# Mutations in a nanobody modelled against a bacterial DUF5675 protein

The target is a bacterial protein containing a DUF5675 domain. Its site consists mostly of loops, bearing hydrophobic and charged side chains, beside a short acidic helical segment.

Target sequence: MGCRIKLVRTTETAESFISDLYLNGIKIGYALELPWKDNQEFISCIPAGQYTAFIRKAETSKWSHDTIQLHHVPERSAIQIHRGNFPDDTDGCILPGTSKGQNSVGSSRIALDKIMAAAVDAGIIFVEISEQSK

Starting nanobody sequence: QVQLVESGGGLVQPGGSLRLSCAASRSPIFLFRVGWYRQAPGKERESVASHGKFGRIEYADSVKGRFTISRDNAKNTVYLQMNSLKPEDTAVYYCTTEIVDLGIESWGQGTQVTVSS

Backbone model:
């Protein structure tokens, strides 16, 4: 069975873009990204759309834990889903959480653990990012 | 690659004040988390203060209430206002930048601060 991670971007401020976070169709919390700044490296969230992804092992990155790394993000590299709670914890990566506050998510480790549990047994990992204003 | 040059260090009496400046070039500092570290003789380098791109500020417990980090993105400069200085603050102070997601850091050459009677 595949692993499908979905962000539905709902709330953008000068500091962040908060999404509803779904794992295989079930809402598990929220995600924090940087605001949209024309995909500029280090200050912008990434373009909405569909991505494939893989598990990046802790041994191959700066993080002390496994992450989900996205394939083929236009003009960006090493875009990951990793632990963090605030905009200043990211330069464009996605921060999952089980709760949200103003420009923040809570319990990022717990949210990432849920994602990793689903991903480790999946043959294919998908990350979909959409925006609510349809 | 960002280049960092610190200034404003020197000799000051206990209870005095100093303001350190860090001029950045070759890249705009709004891309980075910025900060200050210090290293006293015979001690490990320690974080003093950090200032995120979006205003999250953290201080070492030993300097809280006495030191203030600030940044001016338009002037491409980072500051550390040091008040109520103590002999224990004697160290070389380094300005730093970080790309958090990649763990990439840049460091200045440092400026000496000496607090002595």

All structures and outcomes here come from computational prediction rather than experiment. Numbering is sequential along each chain, not by an antibody scheme. Mutations are always in the nanobody, and each design is compared with the working design, the best one so far.

## Gly52 to Ile

Gly52 to Ile in CDR2 gives a large predicted loss. The glycine only grazes target Asp88, and the mutant cannot be placed reliably. A branched side chain may not fit here.

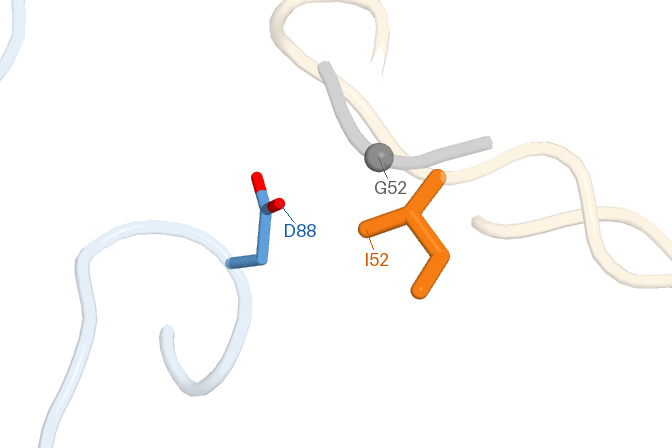
Gly52 to Ile near target Asp88, with the old side chain gray, the new one orange and target residues blue. Dashes in these pictures mark polar contacts in a single prediction; some don't hold up in repeat predictions, and the text doesn't count them.

## Leu31 to Phe, Gly52 to Arg and Asp101 to Ser

With Leu31 to Phe, Gly52 to Arg and Asp101 to Ser, predicted binding is much weaker. Asp101 in CDR3 hydrogen-bonds to target His82, Thr90 and nearby backbone, while the other two original residues make only glancing contact. No dependable pose emerges, and the cause is not isolated.

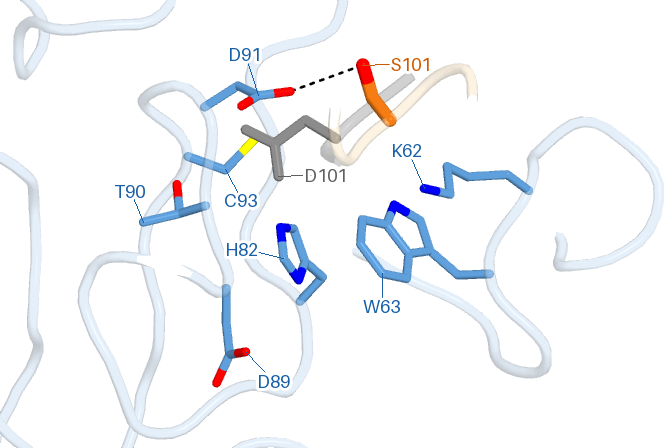
Asp101 to Ser, with target residues including His82, Thr90 and Asp91.

## Lys53 to Leu

Lys53 to Leu is predicted to be highly damaging. This CDR2 lysine forms a salt bridge with target Asp91 and a hydrogen bond to the backbone of target Phe42. Leucine's side chain can do neither, which probably explains its unsettled pose.

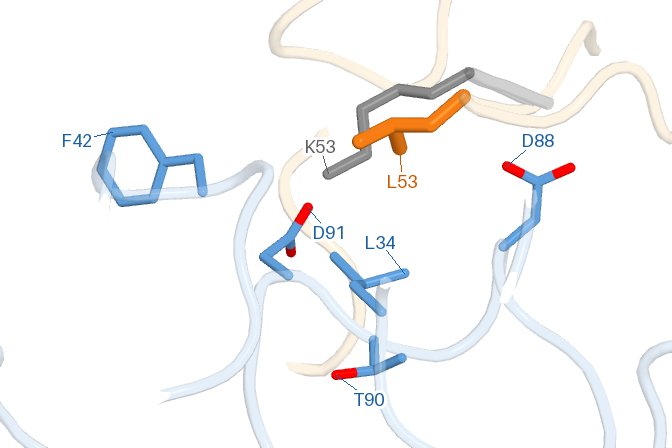
Lys53 to Leu, overlaid on the earlier pose near target Phe42, Asp88 and Asp91.

## Lys53 to Tyr, Gly55 to His and Ile99 to Gln

Combining Lys53 to Tyr, Gly55 to His and Ile99 to Gln makes the modelled interaction far weaker, and the pose is uncertain. Losing the salt bridge again may suffice, but the design also adds bulk near target Asp88 and puts a polar group where Ile99 rests against target Phe42.

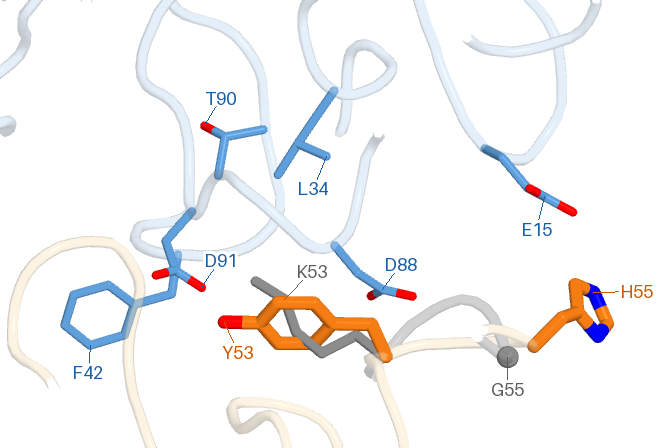
Lys53 to Tyr and Gly55 to His, overlaid on the earlier pose near target Asp88 and Asp91.

## Arg33 to Asn, Phe54 to Tyr and Leu102 to Lys

Arg33 to Asn, Phe54 to Tyr and Leu102 to Lys together bring a predicted gain. In CDR1, Asn33 keeps the hydrogen bond to the target's Asp88 backbone but gives up a salt bridge with Asp89. Tyr54 still lies against target Glu15, Leu34 and Pro87, now also reaches Pro35 and Ile43, and hydrogen-bonds to the Ile43 backbone. Lys102 loses the leucine's contact with target Phe42.

The tyrosine hydroxyl plausibly helps, though no mutation is tested alone. All three enter the working design.

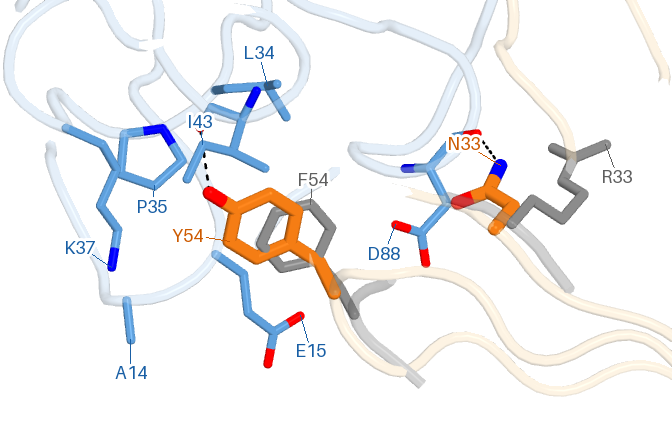
Phe54 to Tyr and Arg33 to Asn, with target residues including Leu34, Pro35, Ile43 and Asp88.

## Leu31 to Tyr, Asn33 to Ser and Val100 to Thr

The design with Leu31 to Tyr, Asn33 to Ser and Val100 to Thr is predicted to bind much worse, and has no well-defined pose. Leu31 contacts target Phe42 and Ile43, and Val100 nestles against target Trp63 and Asp89 to Asp91. Hydroxyls may suit these contacts poorly, and serine may fall short of the target's Asp88 backbone.

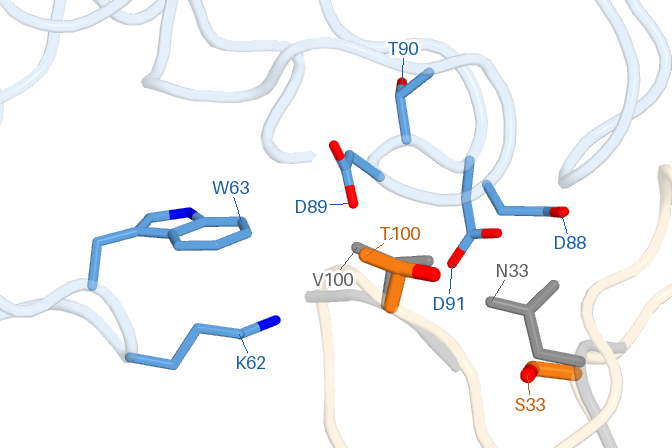
Val100 to Thr and Asn33 to Ser, with target residues including Trp63, Asp88 and Asp91.

## Glu105 to Lys

With Glu105 to Lys in CDR3, the modelled interaction gets stronger. Neither residue touches the target consistently, and contacts elsewhere are both gained and lost, so they offer no clear explanation. Reversing a negative charge may suit this acidic site. Lys105 is carried forward.

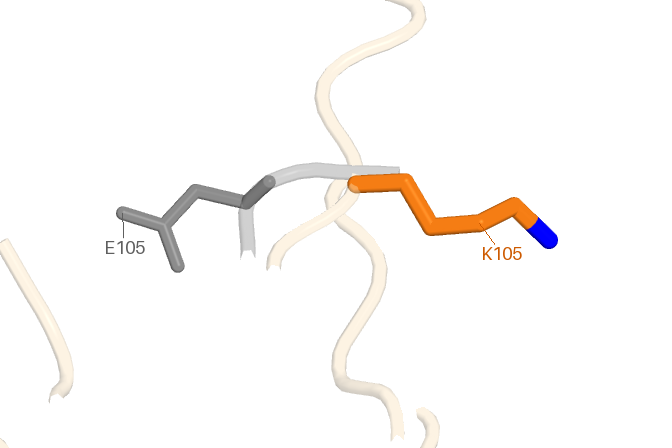
Glu105 to Lys, with no target residue near enough to draw.

## Gly52 to Ala, Arg56 to Met and Gly103 to Asp

Gly52 to Ala, Arg56 to Met and Gly103 to Asp cause a large predicted loss. Ala52 now meets target Asp88, and Asp103 meets target Lys62. However, Met56 largely gives up the arginine's packing against target Phe86 and Asp88. Losing a positive charge beside that aspartate may contribute, as may constraining the former glycine positions.

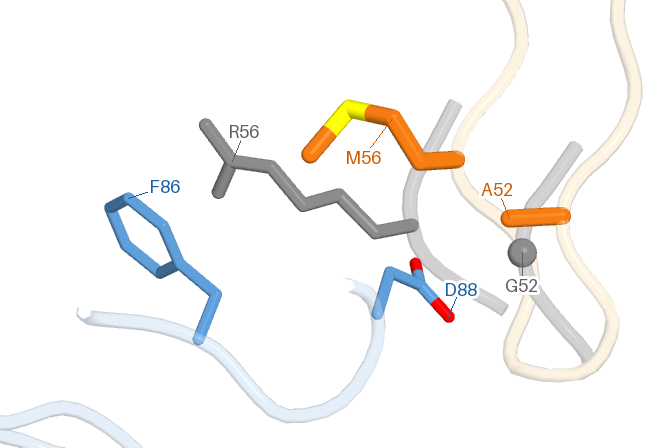
Arg56 to Met and Gly52 to Ala, with target Phe86 and Asp88.

## Asp101 to Leu and Lys105 to Phe

Asp101 to Leu with Lys105 to Phe is predicted to be advantageous. Asp101 makes hydrogen bonds but sits close to the like charge of target Asp91. Leu101 gives up those bonds and settles against target Trp63 and Ala78, while Phe105 has no lasting target contact.

Trading repulsion for hydrophobic packing is a plausible reason, although the mutations are not separated. Both join the working design.

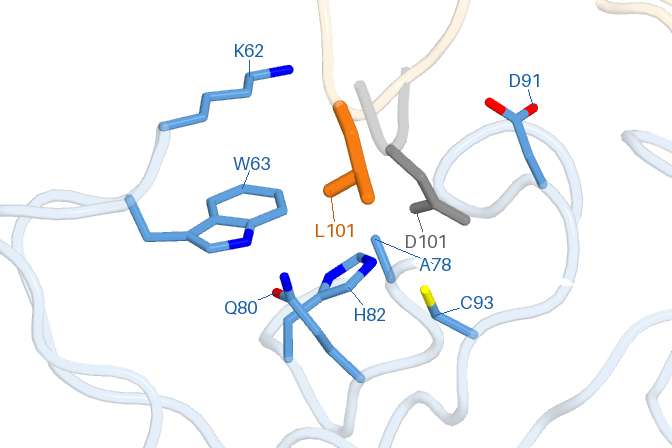
Asp101 to Leu, with target residues including Trp63, Ala78 and Asp91.

## Phe30 to Ile and Asn33 to His

Predicted binding is far weaker with Phe30 to Ile and Asn33 to His, and the placement is unreliable. These CDR1 mutations remove a ring lying on target Ile43 and an amide bonded to the target's Asp88 backbone.

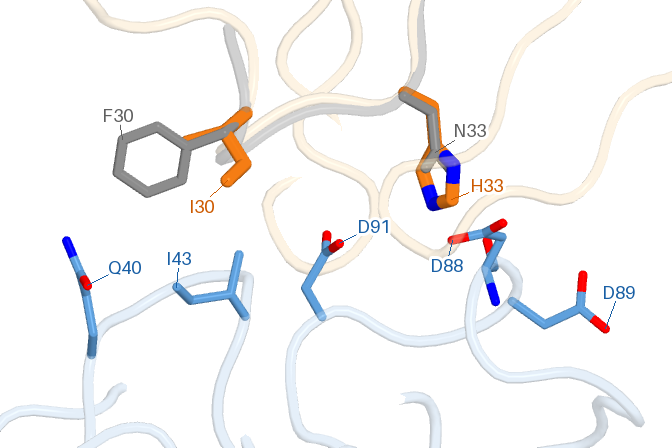
Phe30 to Ile and Asn33 to His, overlaid on the earlier pose near target Ile43 and Asp88.

## Leu31 to Tyr and Arg56 to Phe

Leu31 to Tyr with Arg56 to Phe is predicted to be very damaging. Tyr31 keeps target Phe42 and Ile43 but loses Gln40, and the nanobody's Phe32 slips off Phe42. Phe56 stays against target Asp88 but lacks the arginine's charge and its contact with target Phe86. Either mutation could be responsible.

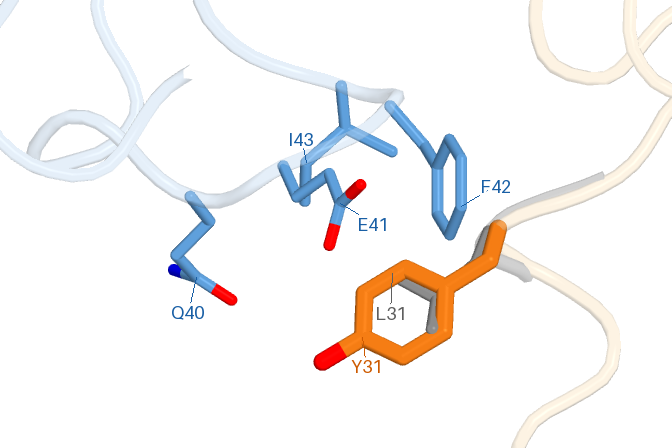
Leu31 to Tyr, with target Gln40, Glu41, Phe42 and Ile43.

## Phe30 to Ile

Phe30 to Ile alone is predicted to bind worse. The shorter side chain only skims target Ile43, suggesting that the ring's reach matters. The loss is smaller than when His33 accompanies it, so the histidine probably does additional harm.

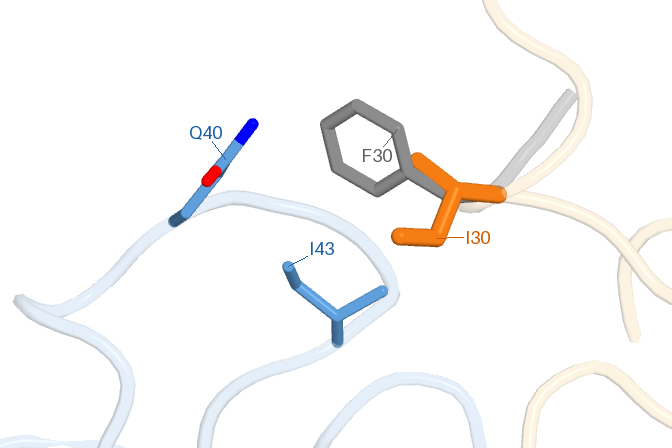
Phe30 to Ile, with target Gln40 and Ile43.

## Gly52 to Leu, Ile99 to Asn and Val100 to Ser

The modelled interaction gets much weaker with Gly52 to Leu, Ile99 to Asn and Val100 to Ser, and no trustworthy pose remains. Polar side chains replace CDR3's hydrophobic contacts with target Phe42 and Trp63, though crowding at position 52 could also account for the result.

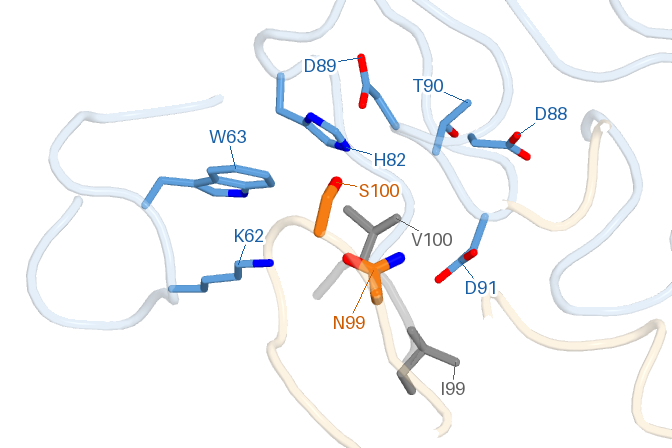
Val100 to Ser and Ile99 to Asn, overlaid on the earlier pose near target Trp63 and Asp91.

## Phe32 to Gly

Phe32 to Gly produces a large predicted loss, leaving the pose unresolved. The ring lies against target Phe42, and removing it may both cost that contact and loosen CDR1.

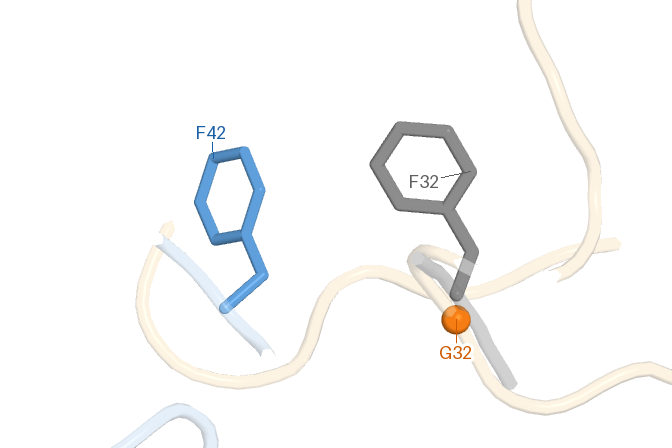
Phe32 to Gly, with target Phe42.

## Phe32 to Trp, Tyr54 to Met and Ile99 to His

With Phe32 to Trp, Tyr54 to Met and Ile99 to His, the nanobody is predicted to bind far worse. Trp32 fails to hold target Phe42, although His99 still touches it. Met54 keeps target Leu34, Pro35 and Pro87 but loses Glu15, Ile43 and the hydrogen bond to the Ile43 backbone. The harm may be shared among the mutations.

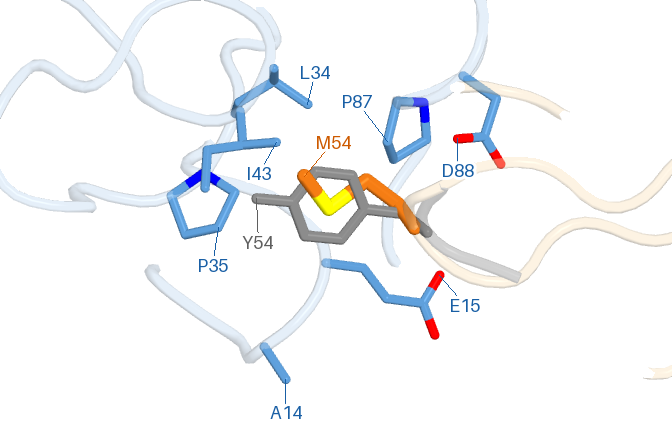
Tyr54 to Met, with target residues including Glu15, Leu34, Pro35 and Ile43.

## Leu31 to Arg and Tyr54 to Arg

Leu31 to Arg with Tyr54 to Arg makes predicted binding much weaker. Arg31 retains only target Phe42. Arg54 preserves the hydrogen bond to the target's Ile43 backbone but no longer packs against Glu15, Leu34 or Ile43. Added positive charge apparently cannot compensate for the lost packing.

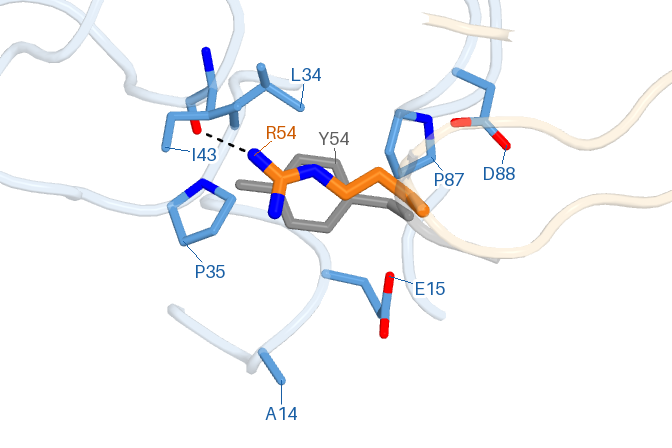
Tyr54 to Arg, with target residues including Glu15, Leu34, Ile43 and Asp88.

## Leu31 to Ile, Asn33 to Arg and Tyr54 to Met

Leu31 to Ile, Asn33 to Arg and Tyr54 to Met are jointly predicted to be highly damaging. Ile31 loses target Gln40, and Met54 again loses target Ile43. The restored Arg33 merely brushes target Asp88 and does not recover its original salt bridge. Each change could contribute.

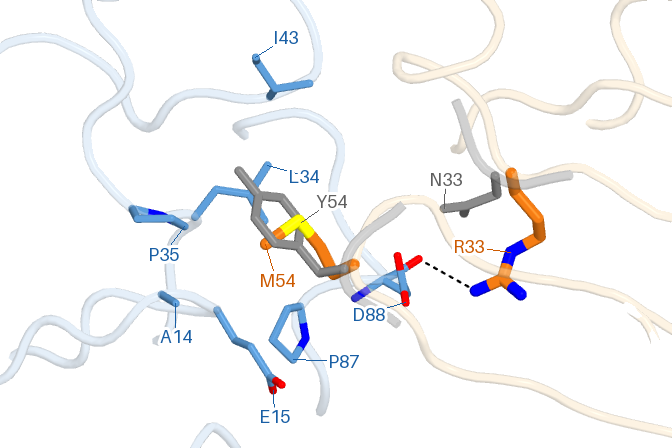
Tyr54 to Met and Asn33 to Arg, with target residues including Leu34, Ile43 and Asp88.

## Tyr54 to Trp and Ile99 to Asn

Tyr54 to Trp with Ile99 to Asn yields a large predicted loss and an indeterminate pose. Tryptophan may be too bulky for the tyrosine's niche, and asparagine may be a poor partner for target Phe42.

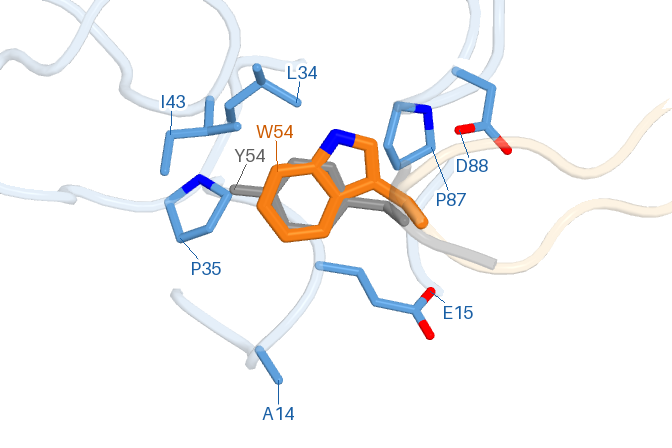
Tyr54 to Trp, with target residues including Leu34, Pro35, Ile43 and Pro87.

## The final design and what the target favors

The best design overall carries Arg33 to Asn, Phe54 to Tyr, Asp101 to Leu, Leu102 to Lys and Glu105 to Phe. It is predicted to bind far better than the starting nanobody, with a confidently modelled interface.

Final sequence: QVQLVESGGGLVQPGGSLRLSCAASRSPIFLFNVGWYRQAPGKERESVASHGKYGRIEYADSVKGRFTISRDNAKNTVYLQMNSLKPEDTAVYYCTTEIVLKGIFSWGQGTQVTVSS

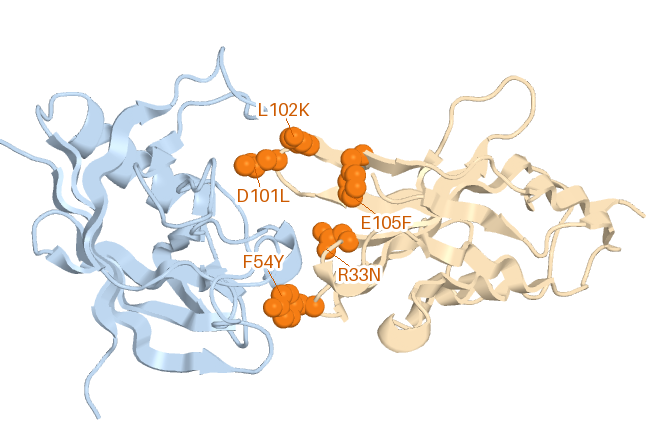
The final complex, with the target pale blue, the nanobody pale orange and side chains that differ from the start as orange spheres.

The predictions favor hydrophobic cover for target Phe42 and Ile43, supplied by the nanobody's Phe30, Leu31, Phe32 and Ile99, and for target Trp63, supplied by Val100 and Leu101. At the acidic segment, they favor Lys53 paired with target Asp91, Arg56 beside target Phe86 and Asp88, and hydrogen bonds to Asp88 from Asn33 and the CDR2 backbone. Tyrosine suits position 54, combining ring packing with a hydrogen bond to the target's Ile43 backbone.

They disfavor replacing Gly52, removing the charge of Lys53 and shrinking Phe30 or Phe32, each supported by a single mutation. Less certainly, because the evidence comes from combined mutations, they argue against polar residues at positions 99 and 100 and an acidic residue at 101, next to target Asp91.